The target is the Rha family transcriptional regulator from Campylobacter jejuni.

Target sequence: MNDLVYSLNGGLVTDQNKISTISKVDINSIQKLIRNYKQDLECFGKLGFELQKIAKTNKKIYFLNEQQATLLLTYMKNSESVRNAKKVLVFAFYKMKEKLKNLEQEQEKARFKTLSDENQRLNSLNHHQKIGYKSQLAQQKEH

Starting binder: PSEANQRRIDAEWDRVEAIDSVDEAFDHMLDFKDRVIEEGGYDADFDELMSQLRNRLAPLHERRRRARAQ

Computed backbone of the complex, before any changes:
């Protein structure tokens, strides 16, 4: 199963299909809730969508950021499966934010190391240029 | 397919074709589907016509987007 929470256009999202899967609520009911409460959901940013061809039919797929997904879940009937989906989704966003933060820290460490290695290389090149210059001067004097 | 179903689909096409935003057009069309379901007229024939309607709308919007970008 693909990740419940994933990166899209620089932010973490889930989608209506993944919410349907974890909540066991049918996709059409979820999509209707999203349309009915679109203005509320868009208090937390433009509601993302994509048209995907599924089984030879173009279907509209909504993407939801953390705030939008959280608000949508409050509109759903609180069955046992929906209650479990709330816990799973809250945890998934938390874990993915933590993973992204750790990845950014590793990228910063790698960038710093790269800059440090490049600085050492440039200093080494500068030293060799000084040695080459002195040799050129010595050669010119002999001639 | 029923002529009555086809007429309802043709009327919906005229309405959604006039909507410039694909986001709004698909929402309008999905709301139309929900209304037909609530009225009790949604059968397999209508479901097939709805699928054809979605498949007409998506490429139309893409052609319009390309035309504006040029």
């Amino acid at each position: 199963m693909n990740d419940l929470v994933y990166s899209l256009n620089g932010g973490l999202v889930t989608d209506q299909n993944k919410i349907s899967t974890i909540s066991k609520v049918d996709i059409n009911s979820i999509q209707k809730l999203i349309r009915n409460y679109k203005q509320d959901l868009e208090c937390f940013g433009k509601l993302g969508f994509e048209l995907q061809k599924i089984a030879k039919t173009n279907k509209k797929i909504y993407f939801l950021n953390e705030q939008q997904a959280t608000l949508l879940l409050t509109y759903m009937k609180n069955s046992e499966s929906v209650r479990n989906a709330k816990k799973v989704l809250v945890f998934a966003f938390y874990k993915m934010k933590e993973k992204l933060k750790n990845l950014e820290q590793e990228q910063e460490k790698a960038r710093f190391k790269t800059l440090s290695d490049e600085n050492q290389r440039l200093n080494s090149l500068n030293h060799h240029q000084k040695i080459g210059y002195k040799s050129q001067l010595a050669q010119q004097k002999e001639h | 397919p029923s002529e009555a179903n086809q007429r309802r689909i043709d009327a919906e096409w005229d309405r959604v074709e006039a909507i410039d935003s694909v986001d709004e057009a698909f929402d309008h069309m999905l709301d139309f589907k929900d209304r037909v379901i609530e009225e009790g007229g949604y059968d397999a024939d209508f479901d097939e016509l709805m699928s054809q309607l979605r498949n007409r709308l998506a490429p139309l919007h893409e052609r319009r987007r390309r035309a504006r970008a040029q």

None of these binders has been made or tested, so every structure and binding effect described here is a prediction.

## Mutant 1: positions 23 and 51

Changing the binder's aspartate 23 to leucine and serine 51 to glutamine gives a large predicted loss against the starting design. Asp23, on helix 2, forms salt bridges with the target's Lys38 and Lys60, while Ser51, on helix 3, hydrogen-bonds to target Thr57. Leucine cannot pair with lysines, a likely cost, but the mutant has no reliable docked model and either mutation could be responsible.

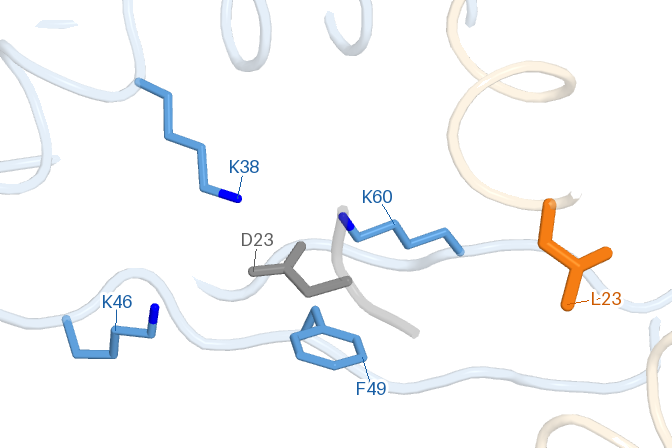
Aspartate 23 to leucine, overlaid on the earlier pose near Lys38, Phe49 and Lys60, with the old side chain gray, the new one orange and target residues blue. Throughout, dashed lines are the polar contacts of just the one model drawn; the text counts only contacts that most of the models share.

## Mutant 2: position 58

With alanine 58 changed to leucine, the binder underperforms in silico. Ala58, on helix 3, rests against the target's Asn58. The mutant's placement is uncertain, but a branched hydrocarbon may fit poorly beside this polar residue.

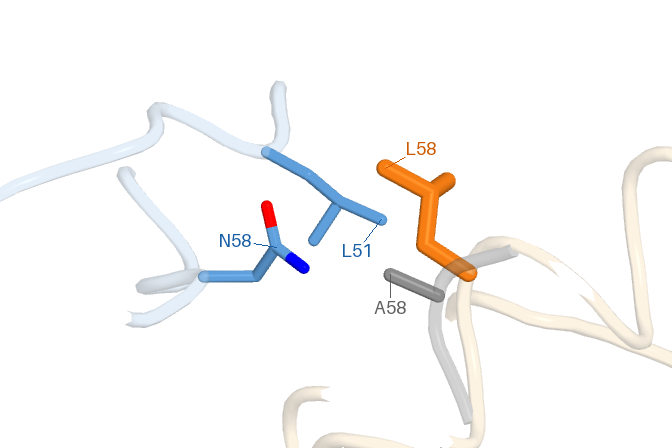
Alanine 58 to leucine, beside target Leu51 and Asn58.

## Mutant 3: positions 23 and 26

Aspartate 23 to tryptophan, together with phenylalanine 26 to isoleucine, produces a steep predicted loss. The first removes the charge facing the target's lysines, and the second removes a helix 2 ring that lies against target Leu51 and Lys60. Both could matter, and no trustworthy pose emerges to separate them.

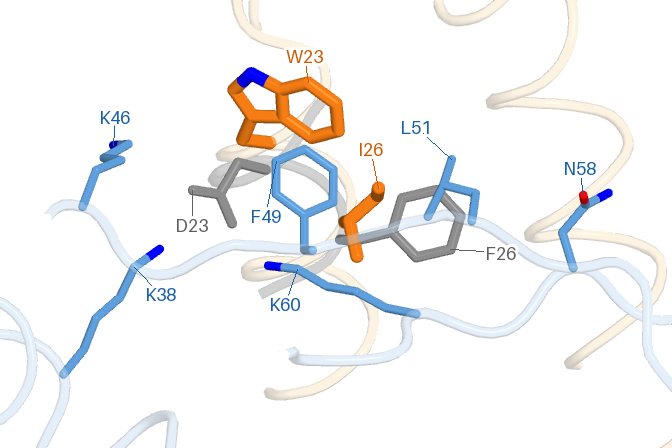
Aspartate 23 to tryptophan and phenylalanine 26 to isoleucine, overlaid on the earlier pose near target Lys38, Phe49, Leu51 and Lys60.

## Mutant 4: positions 31 and 58

This mutant combines aspartate 31 to valine with alanine 58 to glycine, and it underperforms badly in silico. Valine cannot keep the salt bridge from helix 2 to the target's Arg35. Glycine gives up the methyl group touching target Asn58 and tends to loosen helices. The docking is unresolved, and the cost may be shared.

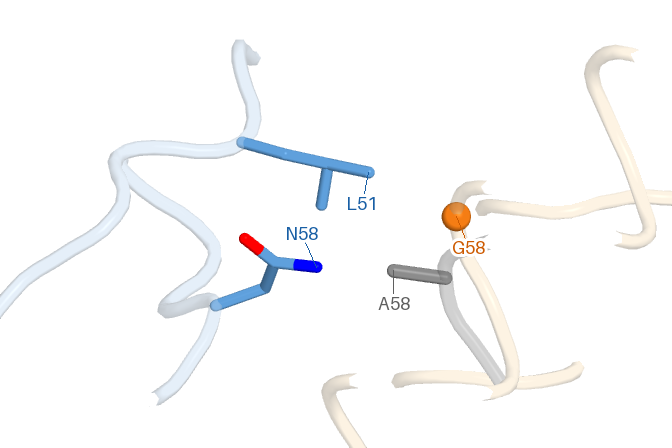
Alanine 58 to glycine, with target Leu51 and Asn58.

## Mutant 5: position 30

A large predicted loss follows from leucine 30 to phenylalanine. Leu30, midway along helix 2, leans on the target's Arg35. The rigid, wholly nonpolar ring may be hard to accommodate there, although without a dependable pose the contacts cannot explain the result.

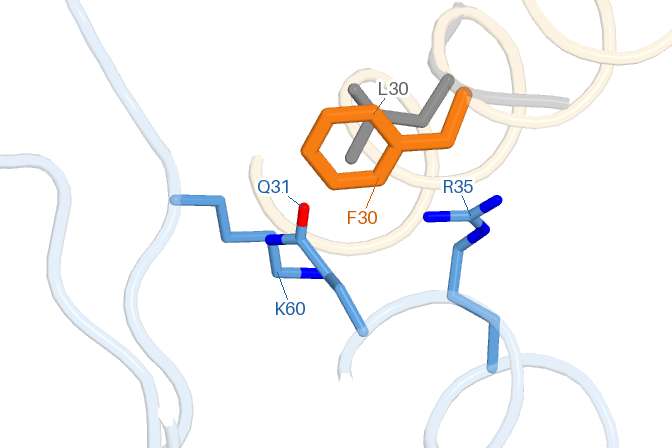
Leucine 30 to phenylalanine, overlaid on the earlier pose near target Gln31, Arg35 and Lys60.

## Mutant 6: positions 26 and 54

Pairing phenylalanine 26 to valine with arginine 54 to glycine leaves the binder far behind in silico. Valine offers much less surface to target Leu51 and Lys60, and glycine removes the helix 3 side chain that lies along target Thr57. Lost packing at either site could explain why the model no longer settles.

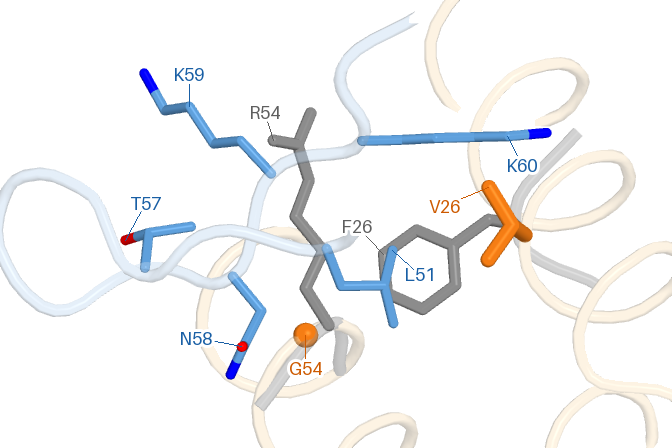
Phenylalanine 26 to valine and arginine 54 to glycine, overlaid on the earlier pose near target Leu51, Thr57 and Lys60.

## Mutant 7: positions 38 and 54

Glutamate 38 to glutamine plus arginine 54 to tyrosine also brings a heavy predicted loss. Glutamine neutralizes the helix 2 partner of the target's Lys32, while tyrosine puts a stiff ring where a flexible chain meets target Thr57. The binding mode becomes unclear, and neither mutation can be singled out.

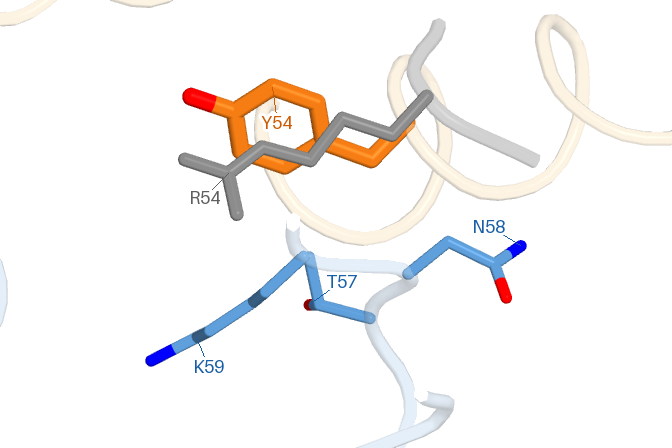
Arginine 54 to tyrosine, beside target Thr57, Asn58 and Lys59.

## Mutant 8: position 30

Leucine 30 to arginine underperforms by a wide margin in silico. It replaces a neutral contact on the target's Arg35 with a like charge, in an already basic patch. Repulsion is a reasonable inference, though there is no credible pose to confirm it.

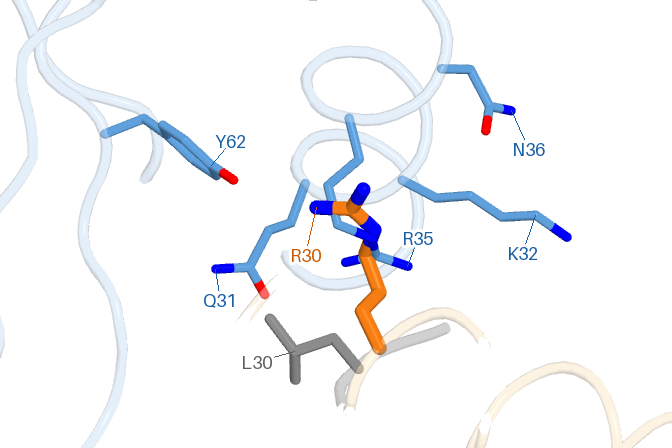
Leucine 30 to arginine, overlaid on the earlier pose near target Gln31, Lys32 and Arg35.

## Mutant 9: position 27

Mutating aspartate 27 to tryptophan causes a large predicted loss. From helix 2, Asp27 touches the target's Arg35, pairs with Lys38 and Lys60, and hydrogen-bonds to Tyr62. A bulky, uncharged indole is unlikely to reproduce that network, and the mutant finds no convincing position on the target.

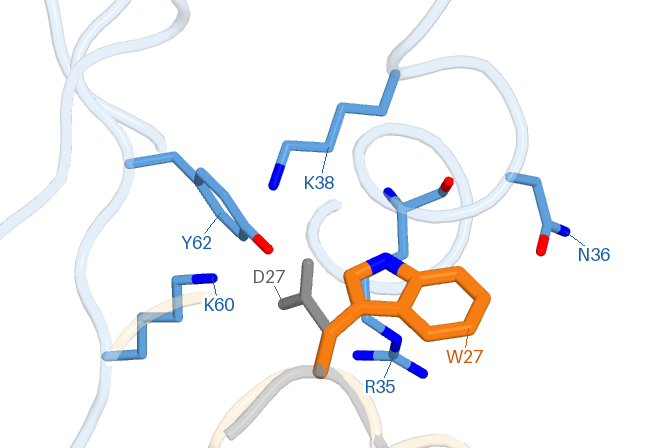
Aspartate 27 to tryptophan, overlaid on the earlier pose near target Arg35, Lys38, Lys60 and Tyr62.

## Mutant 10: positions 51 and 58

The combination of serine 51 to aspartate and alanine 58 to glutamine underperforms in silico. These mutations enlarge the small helix 3 residues that meet the target's Thr57 and Asn58. Crowding against that loop is possible, but the pose is too uncertain to tell.

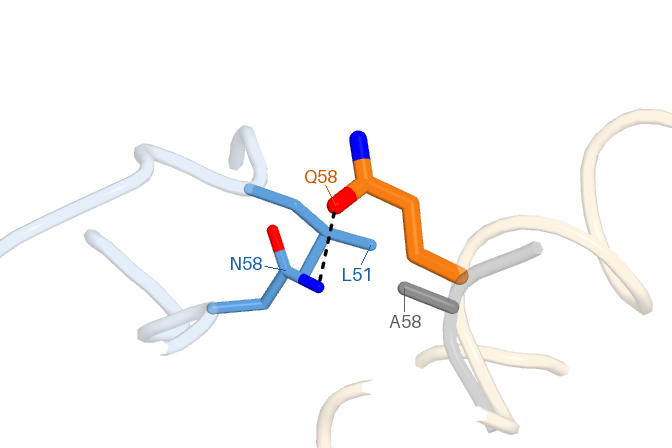
Alanine 58 to glutamine, near target Leu51 and Asn58.

## Mutant 11: positions 17 and 23

Glutamate 17 to arginine with aspartate 23 to serine gives a predicted loss and an ill-defined complex. Glu17, on helix 1, has no persistent target contact, so suspicion falls on losing Asp23's salt bridges to target Lys38 and Lys60. However, both mutations make the binder less negative, which could matter against this basic surface.

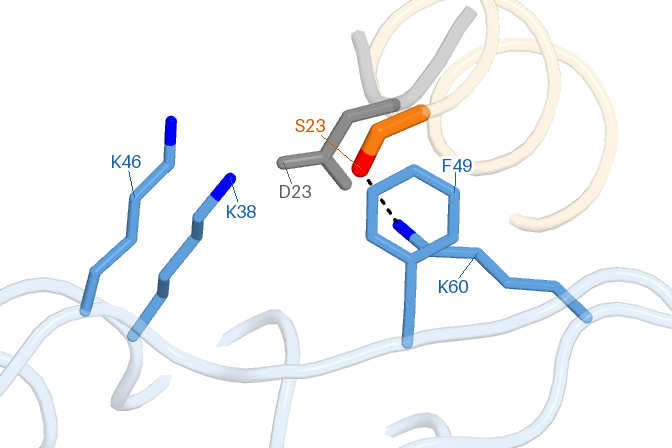
Aspartate 23 to serine, among target Lys38, Lys46, Phe49 and Lys60.

## Mutant 12: position 30

Leucine 30 to tyrosine outperforms the starting design in silico and becomes the current lead. Tyr30 keeps the contact with the target's Arg35, extends it to Gln31 and Lys60, and hydrogen-bonds to the Lys60 backbone. Since phenylalanine fares so poorly here, the hydroxyl probably makes the difference by anchoring the ring.

Helix 3 adjusts too. The binder's Arg54 trades its packing on target Thr57 for hydrogen bonds to that residue and the Asn58 backbone, and the binder's Asn55 now leans on Thr57.

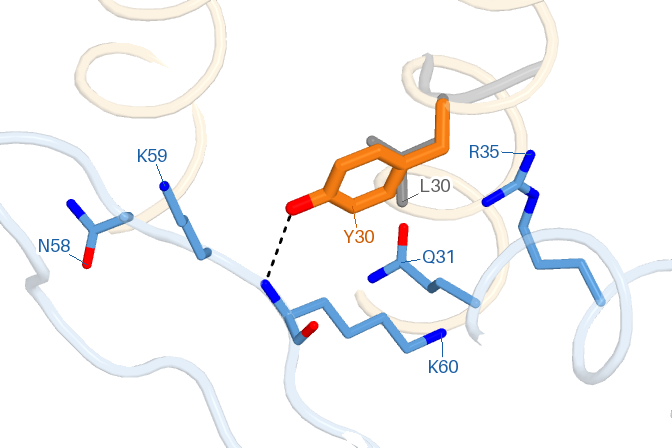
Leucine 30 to tyrosine, with target Gln31, Arg35 and Lys60.

## Mutant 13: position 26

Made alone in the current lead, phenylalanine 26 to isoleucine gives a large predicted loss. Here Phe26 spans the target's Leu51, Asn58 and Lys60. The mutant cannot be placed reliably, which suggests that hydrophobicity is not enough and the ring's breadth and reach matter.

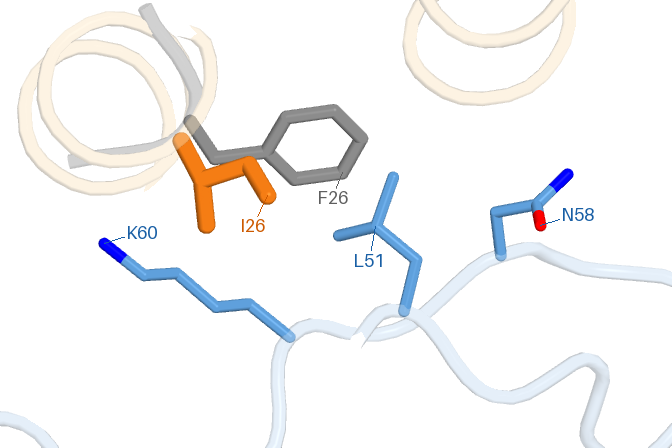
Phenylalanine 26 to isoleucine, overlaid on the earlier pose near target Leu51, Asn58 and Lys60.

## Mutant 14: positions 22 and 31

Valine 22 to glutamate and aspartate 31 to asparagine together yield a predicted gain, and both carry forward. Glu22, at the start of helix 2, lies against the target's Phe49 as valine does, while Asn31 holds target Arg35 by a hydrogen bond in place of a salt bridge. The binder's Arg54 gains packing on target Asn58, but its Ser51 loses the bond to Thr57 and its Asp23 approaches the like-charged target Glu42. These mixed changes do not clearly explain the gain or assign it to either mutation.

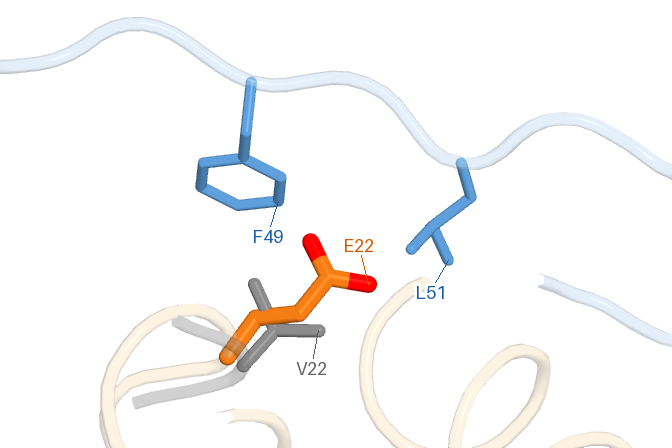
Valine 22 to glutamate, beside target Phe49 and Leu51.

## Mutant 15: position 34

With aspartate 34 changed to serine, the binder falls far below the current lead in silico. Asp34, on helix 2, touches the target's Lys32 and forms a salt bridge with Arg35. No firm pose remains, plausibly because serine removes the charge facing Arg35 when the binder's position 31 is already neutral.

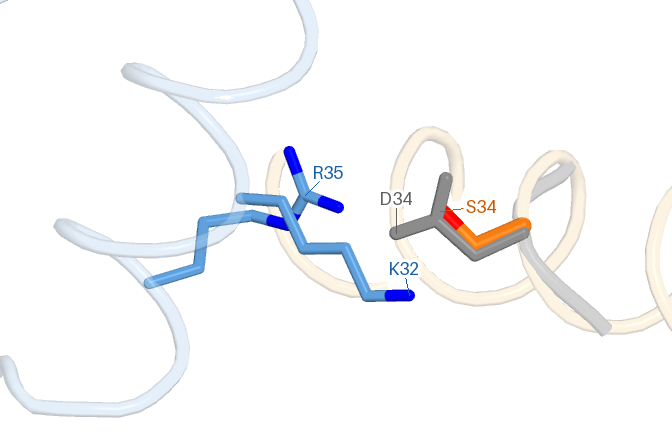
Aspartate 34 to serine, overlaid on the earlier pose near target Lys32 and Arg35.

## Mutant 16: position 54

Arginine 54 to glutamine delivers a predicted gain and is kept. Arg54 hydrogen-bonds to the target's Thr57 and Asn58 backbone and packs against Asn58. Gln54 simply rests on Thr57, and the binder's Ser51 recovers its hydrogen bond to that threonine. The benefit may come from shedding positive charge near a lysine-rich loop while keeping a flexible, helix-friendly side chain.

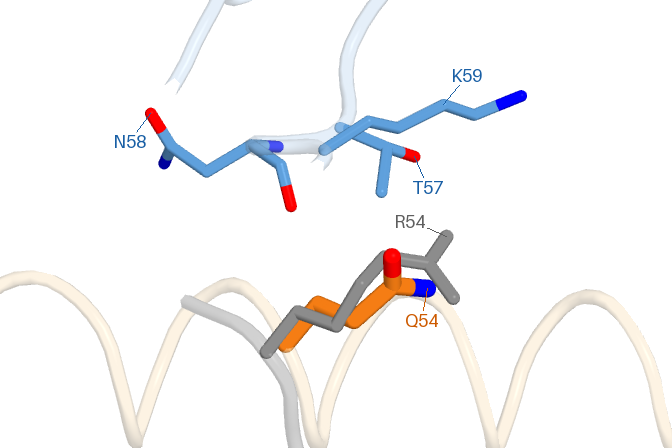
Arginine 54 to glutamine, with target Thr57, Asn58 and Lys59.

## Mutant 17: position 30

Tyrosine 30 to aspartate sharply underperforms the current lead in silico. Asp30 still touches the target's Arg35 but loses Gln31 and Lys60, including the backbone hydrogen bond, and the binder's Glu22 slips off target Phe49. Even on a basic surface, a short acid apparently cannot replace tyrosine's reach.

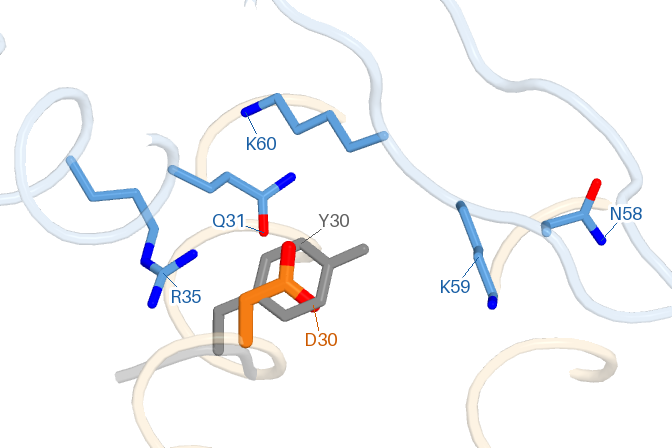
Tyrosine 30 to aspartate, near target Gln31, Arg35 and Lys60.

## Mutant 18: positions 29 and 31

Methionine 29 to alanine, combined with asparagine 31 to aspartate, gives a predicted gain, and both are retained. Asp31 restores the salt bridge to the target's Arg35, and the binder's Gln54 picks up a hydrogen bond to the target's Asn58 backbone. Position 29, on helix 2, makes no lasting target contact before or after. The restored charge is the more obvious explanation, but alanine could contribute indirectly.

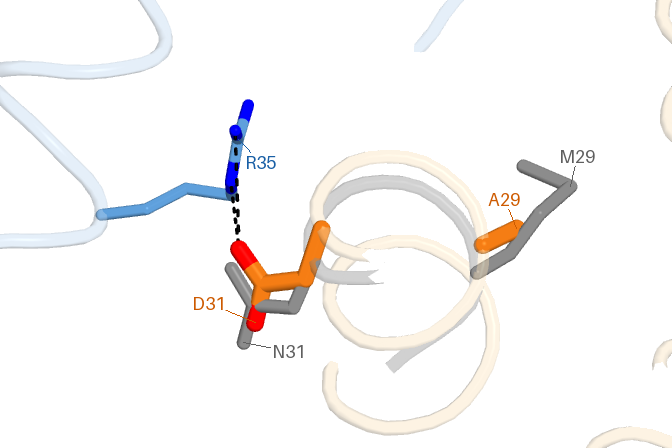
Asparagine 31 to aspartate and methionine 29 to alanine, shown with target Arg35.

## What the predictions favor

Mutant 18 is the best design overall, with a confidently modelled interface and a large predicted gain over the start. It carries valine 22 to glutamate, methionine 29 to alanine, leucine 30 to tyrosine and arginine 54 to glutamine.

Final binder: PSEANQRRIDAEWDRVEAIDSEDEAFDHAYDFKDRVIEEGGYDADFDELMSQLQNRLAPLHERRRRARAQ

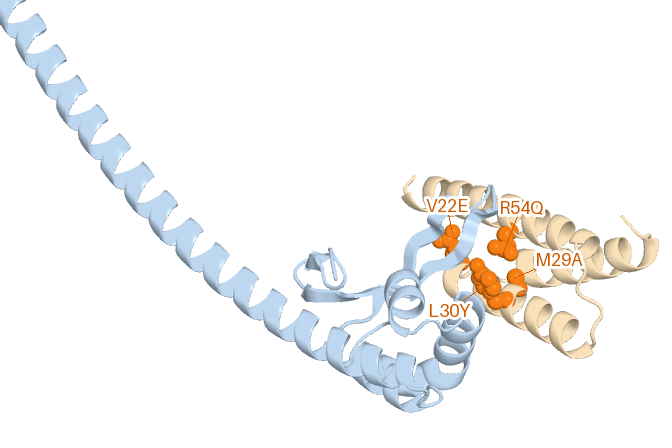
The final complex, with the target pale blue, the binder pale orange and side chains that differ from the start as orange spheres.

The predictions favor an acidic face on helix 2, matched to the target's basic residues. The binder's Asp23 and Asp27 pair with target Lys38 and Lys60, with Asp23 also reaching Lys46 in the final model. Asp31 and Asp34 engage target Arg35, and Glu38 meets target Lys32. Single mutations support keeping the acids at 27 and 34, whereas the evidence at 23, 31 and 38 comes from paired changes, and asparagine is tolerated at 31.

Among those acids, the models prefer specific aromatics: phenylalanine at 26 to cover target Leu51 and Lys60, and tyrosine at 30 to lie against Gln31 and Arg35 while bonding to the Lys60 backbone. Position 22 can meet target Phe49 with valine or glutamate. On helix 3, small or neutral polar residues (Ser51, Gln54, Asn55 and Ala58) suit the target's loop from Lys56 to Asn58.

The changes to avoid, on these predictions, are bulky hydrophobic groups in place of the acids, a smaller aliphatic residue at 26, phenylalanine or a charged residue at 30, and added bulk at 58.